The surface this nanobody covered on the 2'-5' RNA ligase from Actinomycetes was built around strands bearing histidines, threonines and a tryptophan. Loops and short stretches of helix added prolines, phenylalanines and a mix of polar side chains. Every structure and every effect on binding described here was predicted by computer, and none was measured.

The target's sequence: MSTPISHTPEPPVDDEDGEITLGVSITVPEPHASELTHWRVKIGDPLANLVEPHITLIPPTAIPVAQLSDVLDRLRWHAARHHDFTLHLRGTGTFRPISDVVFVAVSQGISACEILADDLRFGPLEVPLQFPYHPHVTVAHNVSEDYLDEAYEGLEGFRANLVVDQVAVHRQNDNGSWDRIATYPLAKGSLRNATSTR

The starting nanobody: QVQLVESGGGLVQAGGSLRLSCAASGSTSRLGLMGWYRQAPGKQRELVAAIIRAGSANYGDFVKGRFTISRGNAKNTVYLQMNSLSVEDTAVYYCAADDNLWADIGFQYWGQGTQVTVSS

Predicted structure:
Amino acid sequence: MSTPISHTPEPPVDDEDGEITLGVSITVPEPHASELTHWRVKIGDPLANLVEPHITLIPPTAIPVAQLSDVLDRLRWHAARHHDFTLHLRGTGTFRPISDVVFVAVSQGISACEILADDLRFGPLEVPLQFPYHPHVTVAHNVSEDYLDEAYEGLEGFRANLVVDQVAVHRQNDNGSWDRIATYPLAKGSLRNATSTR
Amino acid sequence: QVQLVESGGGLVQAGGSLRLSCAASGSTSRLGLMGWYRQAPGKQRELVAAIIRAGSANYGDFVKGRFTISRGNAKNTVYLQMNSLSVEDTAVYYCAADDNLWADIGFQYWGQGTQVTVSS
Repeated sequence: MSTPISHTPEPPVDDEDGEITLGVSITVPEPHASELTHWRVKIGDPLANLVEPHITLIPPTAIPVAQLSDVLDRLRWHAARHHDFTLHLRGTGTFRPISDVVFVAVSQGISACEILADDLRFGPLEVPLQFPYHPHVTVAHNVSEDYLDEAYEGLEGFRANLVVDQVAVHRQNDNGSWDRIATYPLAKGSLRNATSTR
Repeated sequence: QVQLVESGGGLVQAGGSLRLSCAASGSTSRLGLMGWYRQAPGKQRELVAAIIRAGSANYGDFVKGRFTISRGNAKNTVYLQMNSLSVEDTAVYYCAADDNLWADIGFQYWGQGTQVTVSS
């Protein structure tokens, strides 16, 4: 036998030589997730029903399938070294003209997001950032200028307070959709109370 | 890396039609979203159309049913059929692509553009 027959489920075949694409995020909780999704549907965001509102920690990154288990173990280990923290979402920003994106801005918890995201860029996840890391929740992208303006103005008064107590790990399927494959808790902080949202 | 090459631009009489093509090449087969933007002199770049791999599409408001975006079967090629052209459609048309359906940043890859000129 020149090659062994695989005895494990095969990864999606669109990966070249056994690659898998991961993304790591902070999930926006309800009721805010539904509120932001309704806005994304309203303005015609092409991914409104495919990707939940989130703050990116690690953008989509291809890794060898053989490293998946080790990467997941290390993600769990690193997440556990960060205390949970409060995060405020307030108002809108835009990356125009560089990128046609409107987002809800993070007004508190920026440094905690930066430190966490930096720590999670290890091994095969250690990819150069094109721009300085800027935590945000995208609410409009790849839509017309009028729809970008509508999102920018319509969510200008948006406010949400959340506790970030876990990170979510996602795997990309062959058709481009995302499955959540793990959630890893952060360490409980010295404050046991969740900050009231709104 | 992904490279995008547009073709099919040119000069056309008002009321006429053009079909633009964009071929993607490079290391990724996972272009989840592709689209067309345009920019006229002195104006901001604006979305013409975008289409996901599954076939769902959205259009800029000015299109008003005149243009159709489509995607080649099993290929990283996107087309823009432009009908009922008017002088206001004169612009450089850019192909764009996003190799991830992550909803974080906009299109990551851009072509060099193809000129469309509509004469009255």

Residues are numbered sequentially along each chain, without an antibody numbering scheme. At the start, most contacts came from the nanobody's CDR3 loop, with others from CDR1 and the framework. A script chose the swaps and made each variant from the best design so far, called the template.

The first variant combined R30S and L101I, and predicted affinity fell. In CDR1, R30 had rested against target Q172, whereas serine found no lasting partner. In CDR3, isoleucine kept the backbone hydrogen bond to target W178 but lost leucine's packing against target L47 and G176. The nanobody also shifted on the surface, and the new contacts it made apparently did not compensate.

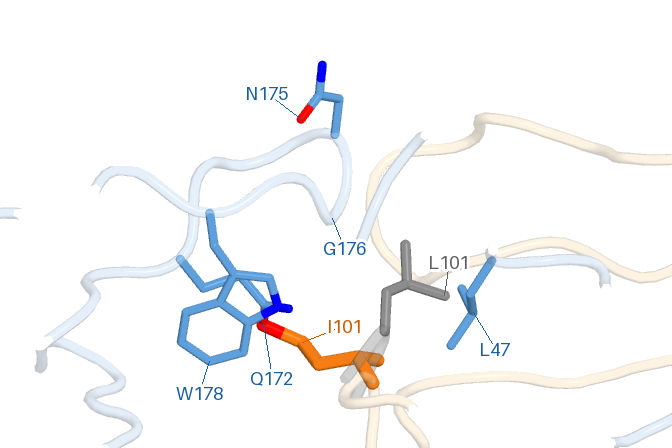
L101I near target L47, G176 and W178, with the old side chain in gray, the new one in orange and target residues in blue. Here and below, any dashes link polar atoms that lie close in one sampled model; the text follows the consensus of the predictions, so the two can differ.

With R53L and D104N, predicted affinity fell steeply. The nanobody's R53, in CDR2, had only grazed target N175, but its D104, in CDR3, had hydrogen-bonded to target T56, H136 and, through its backbone, T138. The variant could not be placed reliably. Asparagine removes the charge and turns an acceptor into a donor, which may have upset that network.

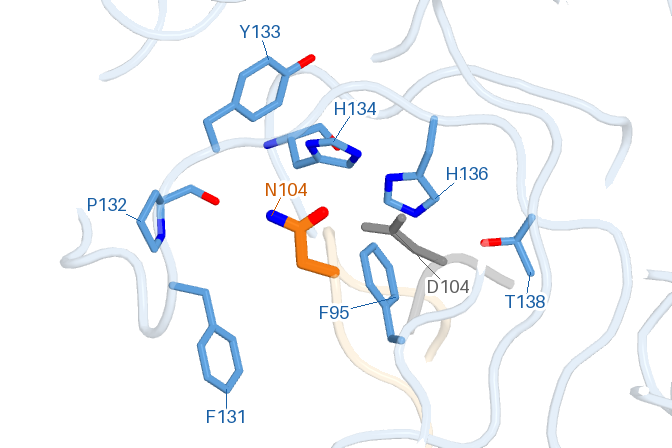
D104N near target H136 and T138, with the variant laid onto the template's pose.

Pairing D104N with F107I also sent predicted affinity far down, again leaving no trustworthy pose. The ring of CDR3's F107 had lain against target N142, which its backbone also hydrogen-bonded. The shared D104N was the natural suspect, although it was never tested alone.

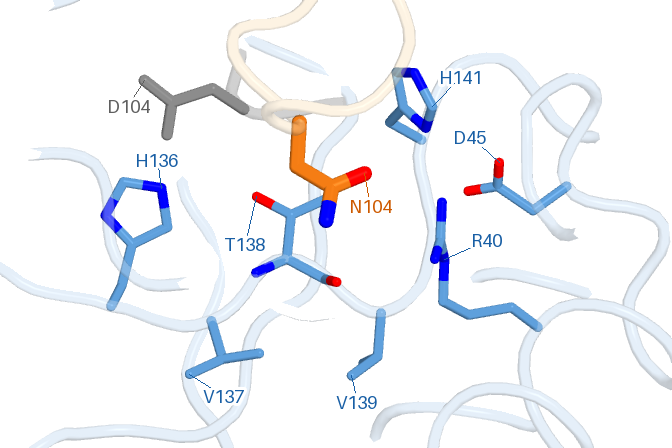
D104N overlaid on the template's pose, beside target H136, T138 and H141.

R53H and G106Y together produced a large fall in predicted affinity. The backbone of G106, in CDR3, had hydrogen-bonded to target S99, while the variant had no dependable placement. Glycine fits tight spaces and unusual backbone angles, so tyrosine may have crowded or distorted the loop.

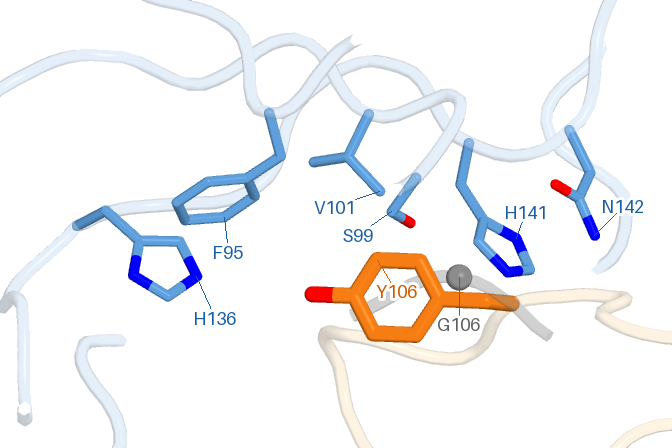
G106Y among target F95, S99, V101 and N142.

I105W came alone, and predicted affinity rose. This CDR3 isoleucine had merely brushed target S99, V101 and H141. Tryptophan packed against target F95, S99 and F131, and nanobody A103 gained a backbone hydrogen bond to target T138. The broad indole ring probably reached an aromatic patch that isoleucine was too small to cover. This variant became the template.

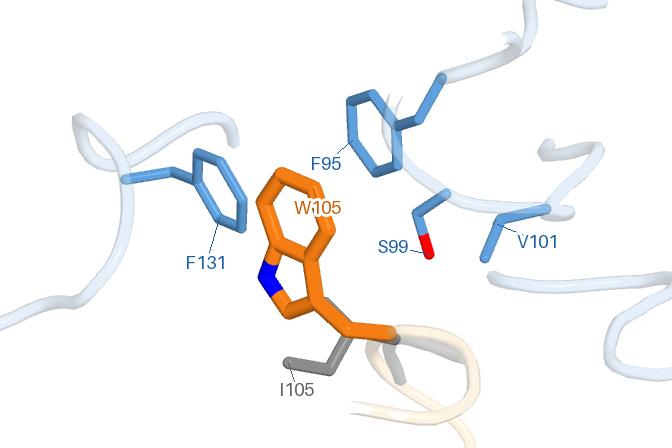
I105W with target F95, S99, V101 and F131.

Predicted affinity rose with L33E and Q108E. In CDR1, L33 had touched target P46, whereas glutamate hydrogen-bonded to target H141 and N142, both able to donate to a carboxylate. In CDR3, E108 settled against target Q130, which glutamine had only skimmed. The framework joined in, with Y37 meeting target D100 and R45 bonding to the backbone of target P97. Either swap could have supplied the gain, and both entered the template.

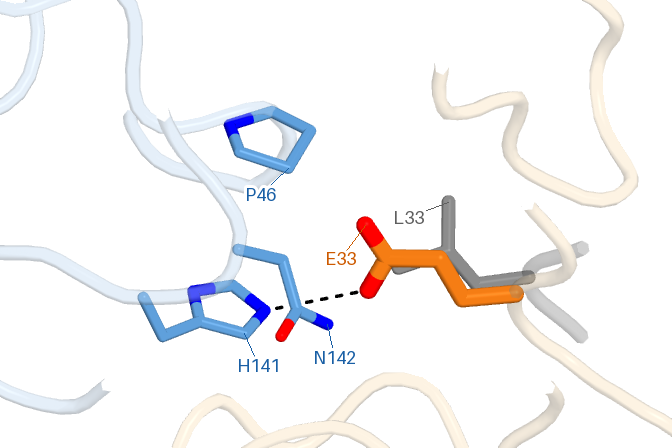
L33E beside target P46, H141 and N142.

Next came W102S with G106R, and predicted affinity fell sharply. The nanobody's W102 had nestled among target G23, S25, H54, P60, H170 and W178, hydrogen-bonding to H54 and T56. Serine could hardly fill that space, and arginine added bulk where glycine had met target S99. Either change might explain why no reliable pose emerged.

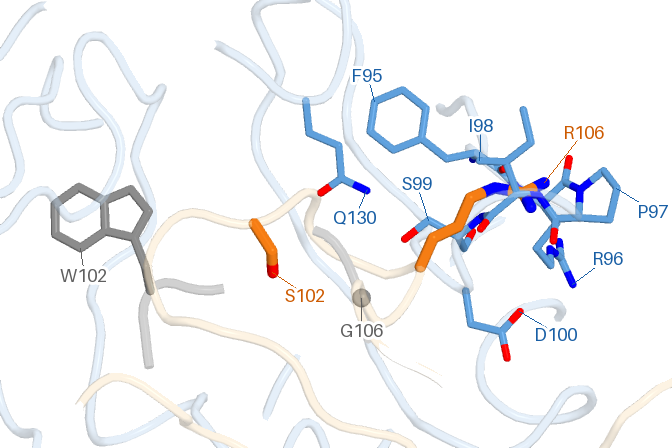
W102S and G106R laid onto the template's pose, near target F95, S99 and Q130.

A variant carrying A103F and D104P showed a steep fall in predicted affinity. Phenylalanine met target P59, giving up alanine's contact with target L47 and its backbone bond to target T138. Proline, which has neither a carboxylate nor a backbone NH, kept none of aspartate's hydrogen bonds. Nanobody L101 also lost its bond to target W178, suggesting a wider disturbance of CDR3.

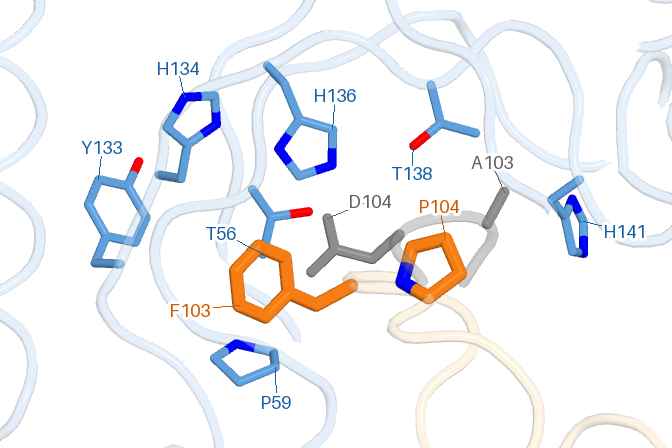
A103F and D104P with target T56, P59, H136 and T138.

L101A plus W102A lowered predicted affinity greatly. A101 made only glancing contacts and lost the backbone bond to target W178, while A102 retained just target P60 from the tryptophan's pocket. New contacts appeared elsewhere, but methyl groups were probably too small to replace the buried surface.

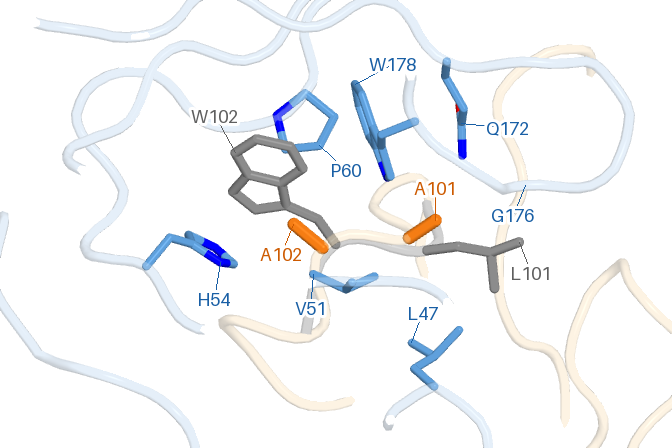
L101A and W102A among target L47, H54, P60 and W178.

After I52V and R53I, both in CDR2, predicted affinity stayed about level. Valine leaned on target P46 where isoleucine had leaned on target L47, and I53 packed against target N175, which arginine had scarcely reached. Framework R45 lost its bond to target P97. These trades seemed to balance, and the template was unchanged.

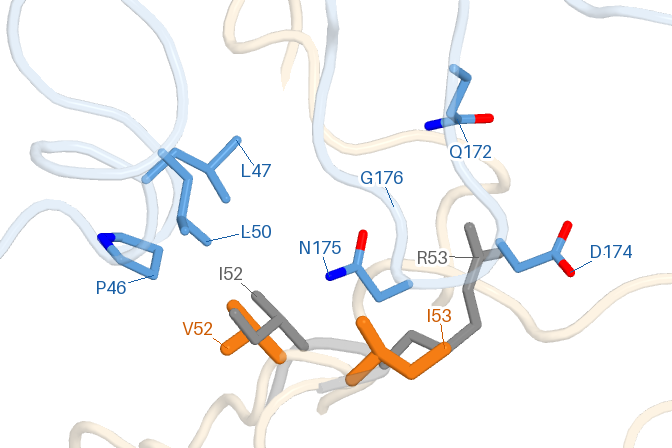
I52V and R53I near target P46, L47 and N175.

Predicted affinity fell a long way with A50E and G106A. In CDR2, A50 had grazed target N142, and glutamate made no stable contact. A106 kept the backbone bond to target S99, yet framework Y37 and R45 let go of target D100 and P97. The local contacts did not explain so large a fall, though an unpartnered charge or a strained loop might.

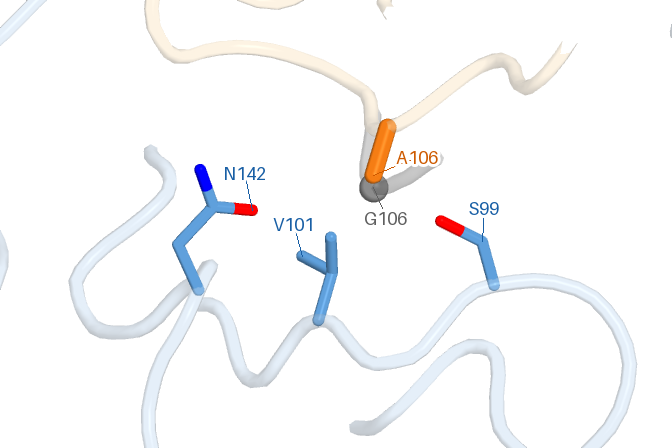
G106A beside target S99, V101 and N142.

Combining E33V with D104E caused a large fall in predicted affinity. Valine could not make E33's hydrogen bonds to target H141 and N142. E104 kept its charge and its bonds to target T56 and T138, but only packed against target H136, perhaps because the longer side chain misplaced the carboxylate. The framework contacts to target D100 and P97 disappeared too.

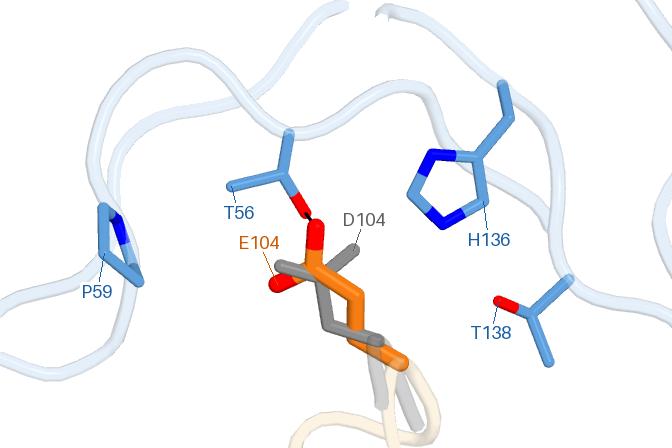
D104E with target T56, P59, H136 and T138.

R30G and N58G left predicted affinity essentially unchanged. In this template, R30 only brushed target T21 and Q172, and CDR2's N58 was similarly remote from target P46, N142 and V143. Neither glycine held a contact, but there had apparently been little to lose. The swaps were not kept.

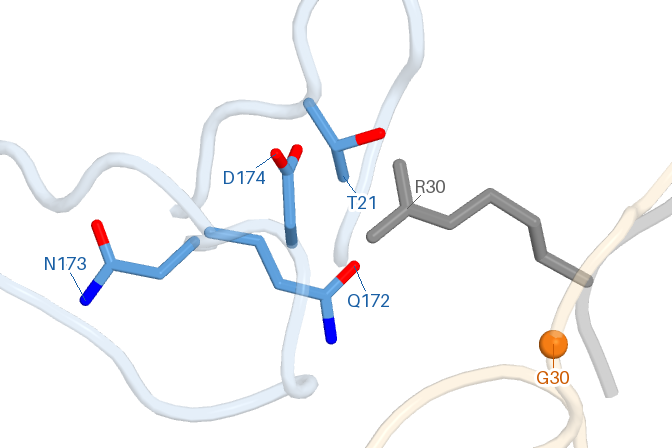
R30G near target T21, Q172 and D174.

When D104T was joined by G106T, predicted affinity fell heavily. T104 still bonded to target T56 and, through its backbone, to H136, but the side-chain bond to H136 and the backbone bond to T138 were gone. T106 kept its link to target S99 and added one to N142, while nanobody Y37, R45 and E108 lost contacts. A new hydrogen bond was evidently no guarantee of a better design.

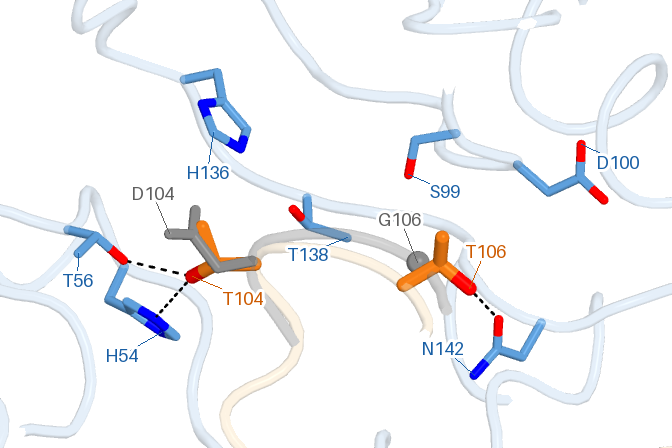
D104T and G106T among target T56, S99, H136, T138 and N142.

I52H with G106L drove predicted affinity far lower. Histidine kept contact with target L47 and added L50. Leucine packed against target S99 and F131 but lost glycine's backbone bond to S99. Nanobody L101 and D104 also stopped packing against target L47 and T56, respectively, as though making room for leucine had unseated the loop.

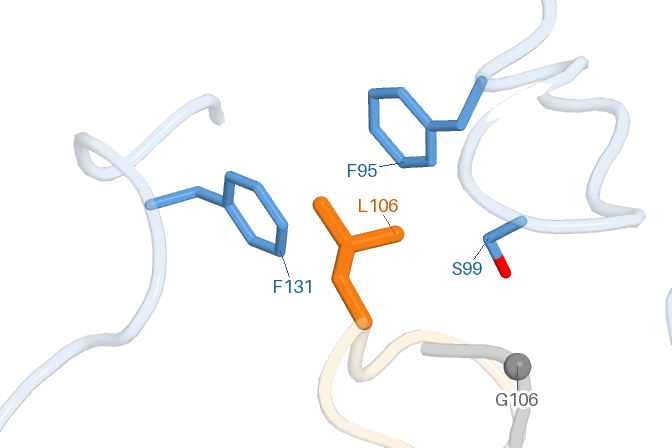
G106L near target F95, S99 and F131, with the template laid onto the variant's pose.

For E33W and N100D, predicted affinity fell. Tryptophan lay against target P46, L47 and N142 but gave up glutamate's hydrogen bonds. In CDR3, the new aspartate touched target P60 just as asparagine had. The lost bonds could have been responsible, as could a charge placed beside a nonpolar proline.

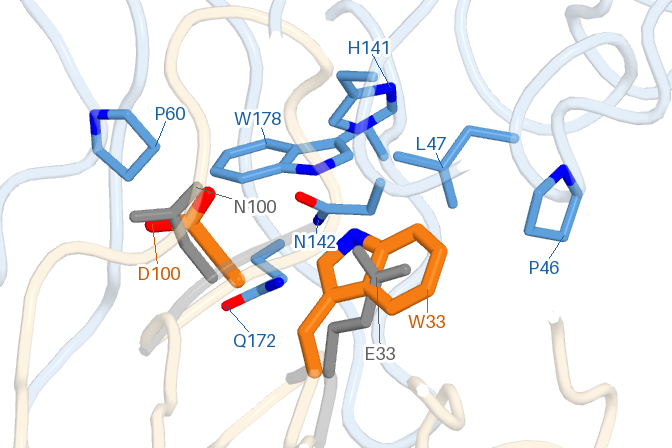
E33W and N100D with target P46, P60, H141 and N142.

On its own, N100F brought a steep fall in predicted affinity. Asparagine had sat against target P60, and with phenylalanine the nanobody had no credible pose, so the contacts could not show why. A large ring with no polar atoms may have been a poor fit here.

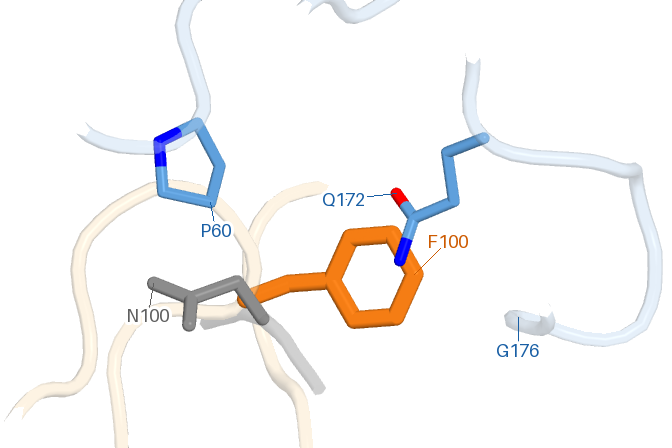
N100F laid onto the template's pose, beside target P60, Q172 and G176.

With D99K and N100H, predicted affinity rose. Histidine kept the contact with target P60, added packing against T21 and hydrogen-bonded to Q172. Its smaller, polar ring may have suited the site in a way that phenylalanine's did not. Nanobody position 99, also in CDR3, held no lasting target contact before or after, but its charge reversal could have contributed indirectly. Both swaps were kept.

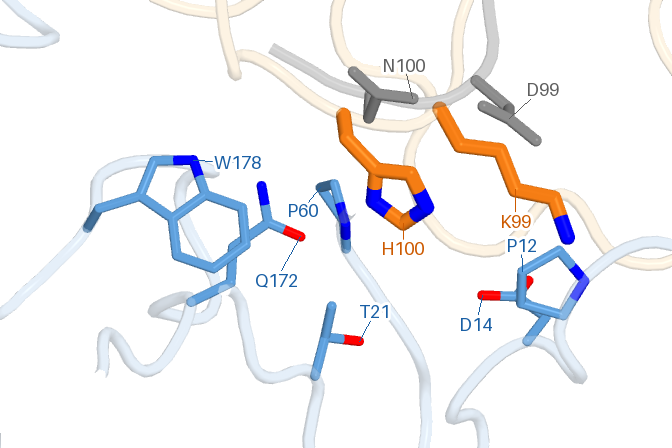
D99K and N100H near target D14, T21, P60 and Q172.

That variant was the best overall. It carried L33E, D99K, N100H, I105W and Q108E, its interface was modelled with confidence, and its predicted affinity stood far above that of the starting nanobody.

Its sequence: QVQLVESGGGLVQAGGSLRLSCAASGSTSRLGEMGWYRQAPGKQRELVAAIIRAGSANYGDFVKGRFTISRGNAKNTVYLQMNSLSVEDTAVYYCAADKHLWADWGFEYWGQGTQVTVSS

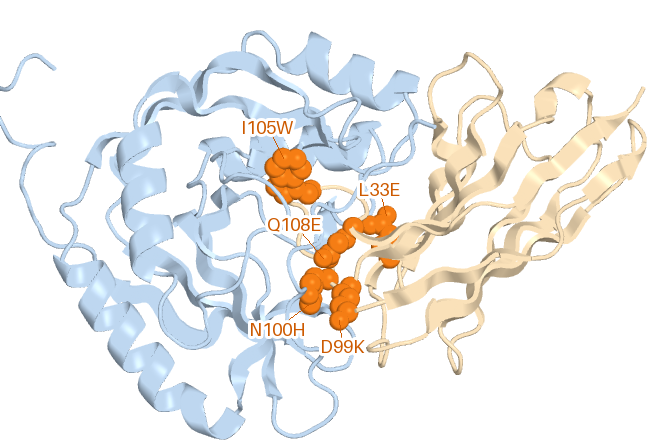
The whole final complex, with the target in pale blue, the nanobody in pale orange and side chains that differ from the start as orange spheres.

Against this target, the predictions favored a CDR3 that set large aromatic side chains around a short acidic one. W102 filled the pocket by target H54, H170 and W178, D104 bonded to target T56, H136 and T138, and W105 covered target F95 and F131. Of the improvements, only W105 was isolated by a single swap. Around that core, the favored design had leucine at 101 and alanine at 103 against target L47, and glycine at 106 beside target S99.

At the edges, the predictions favored polar side chains with partners in reach: glutamate at 33 for target H141 and N142, histidine at 100 for target Q172, and glutamate at 108 against target Q130. Nanobody positions 30, 52, 53 and 58 tolerated some change. The things to avoid were phenylalanine at 100, a small residue at 102, and replacing D104 or G106. Apart from N100F, those swaps always came paired with another, but every variant containing one had far lower predicted affinity, even when the change looked conservative.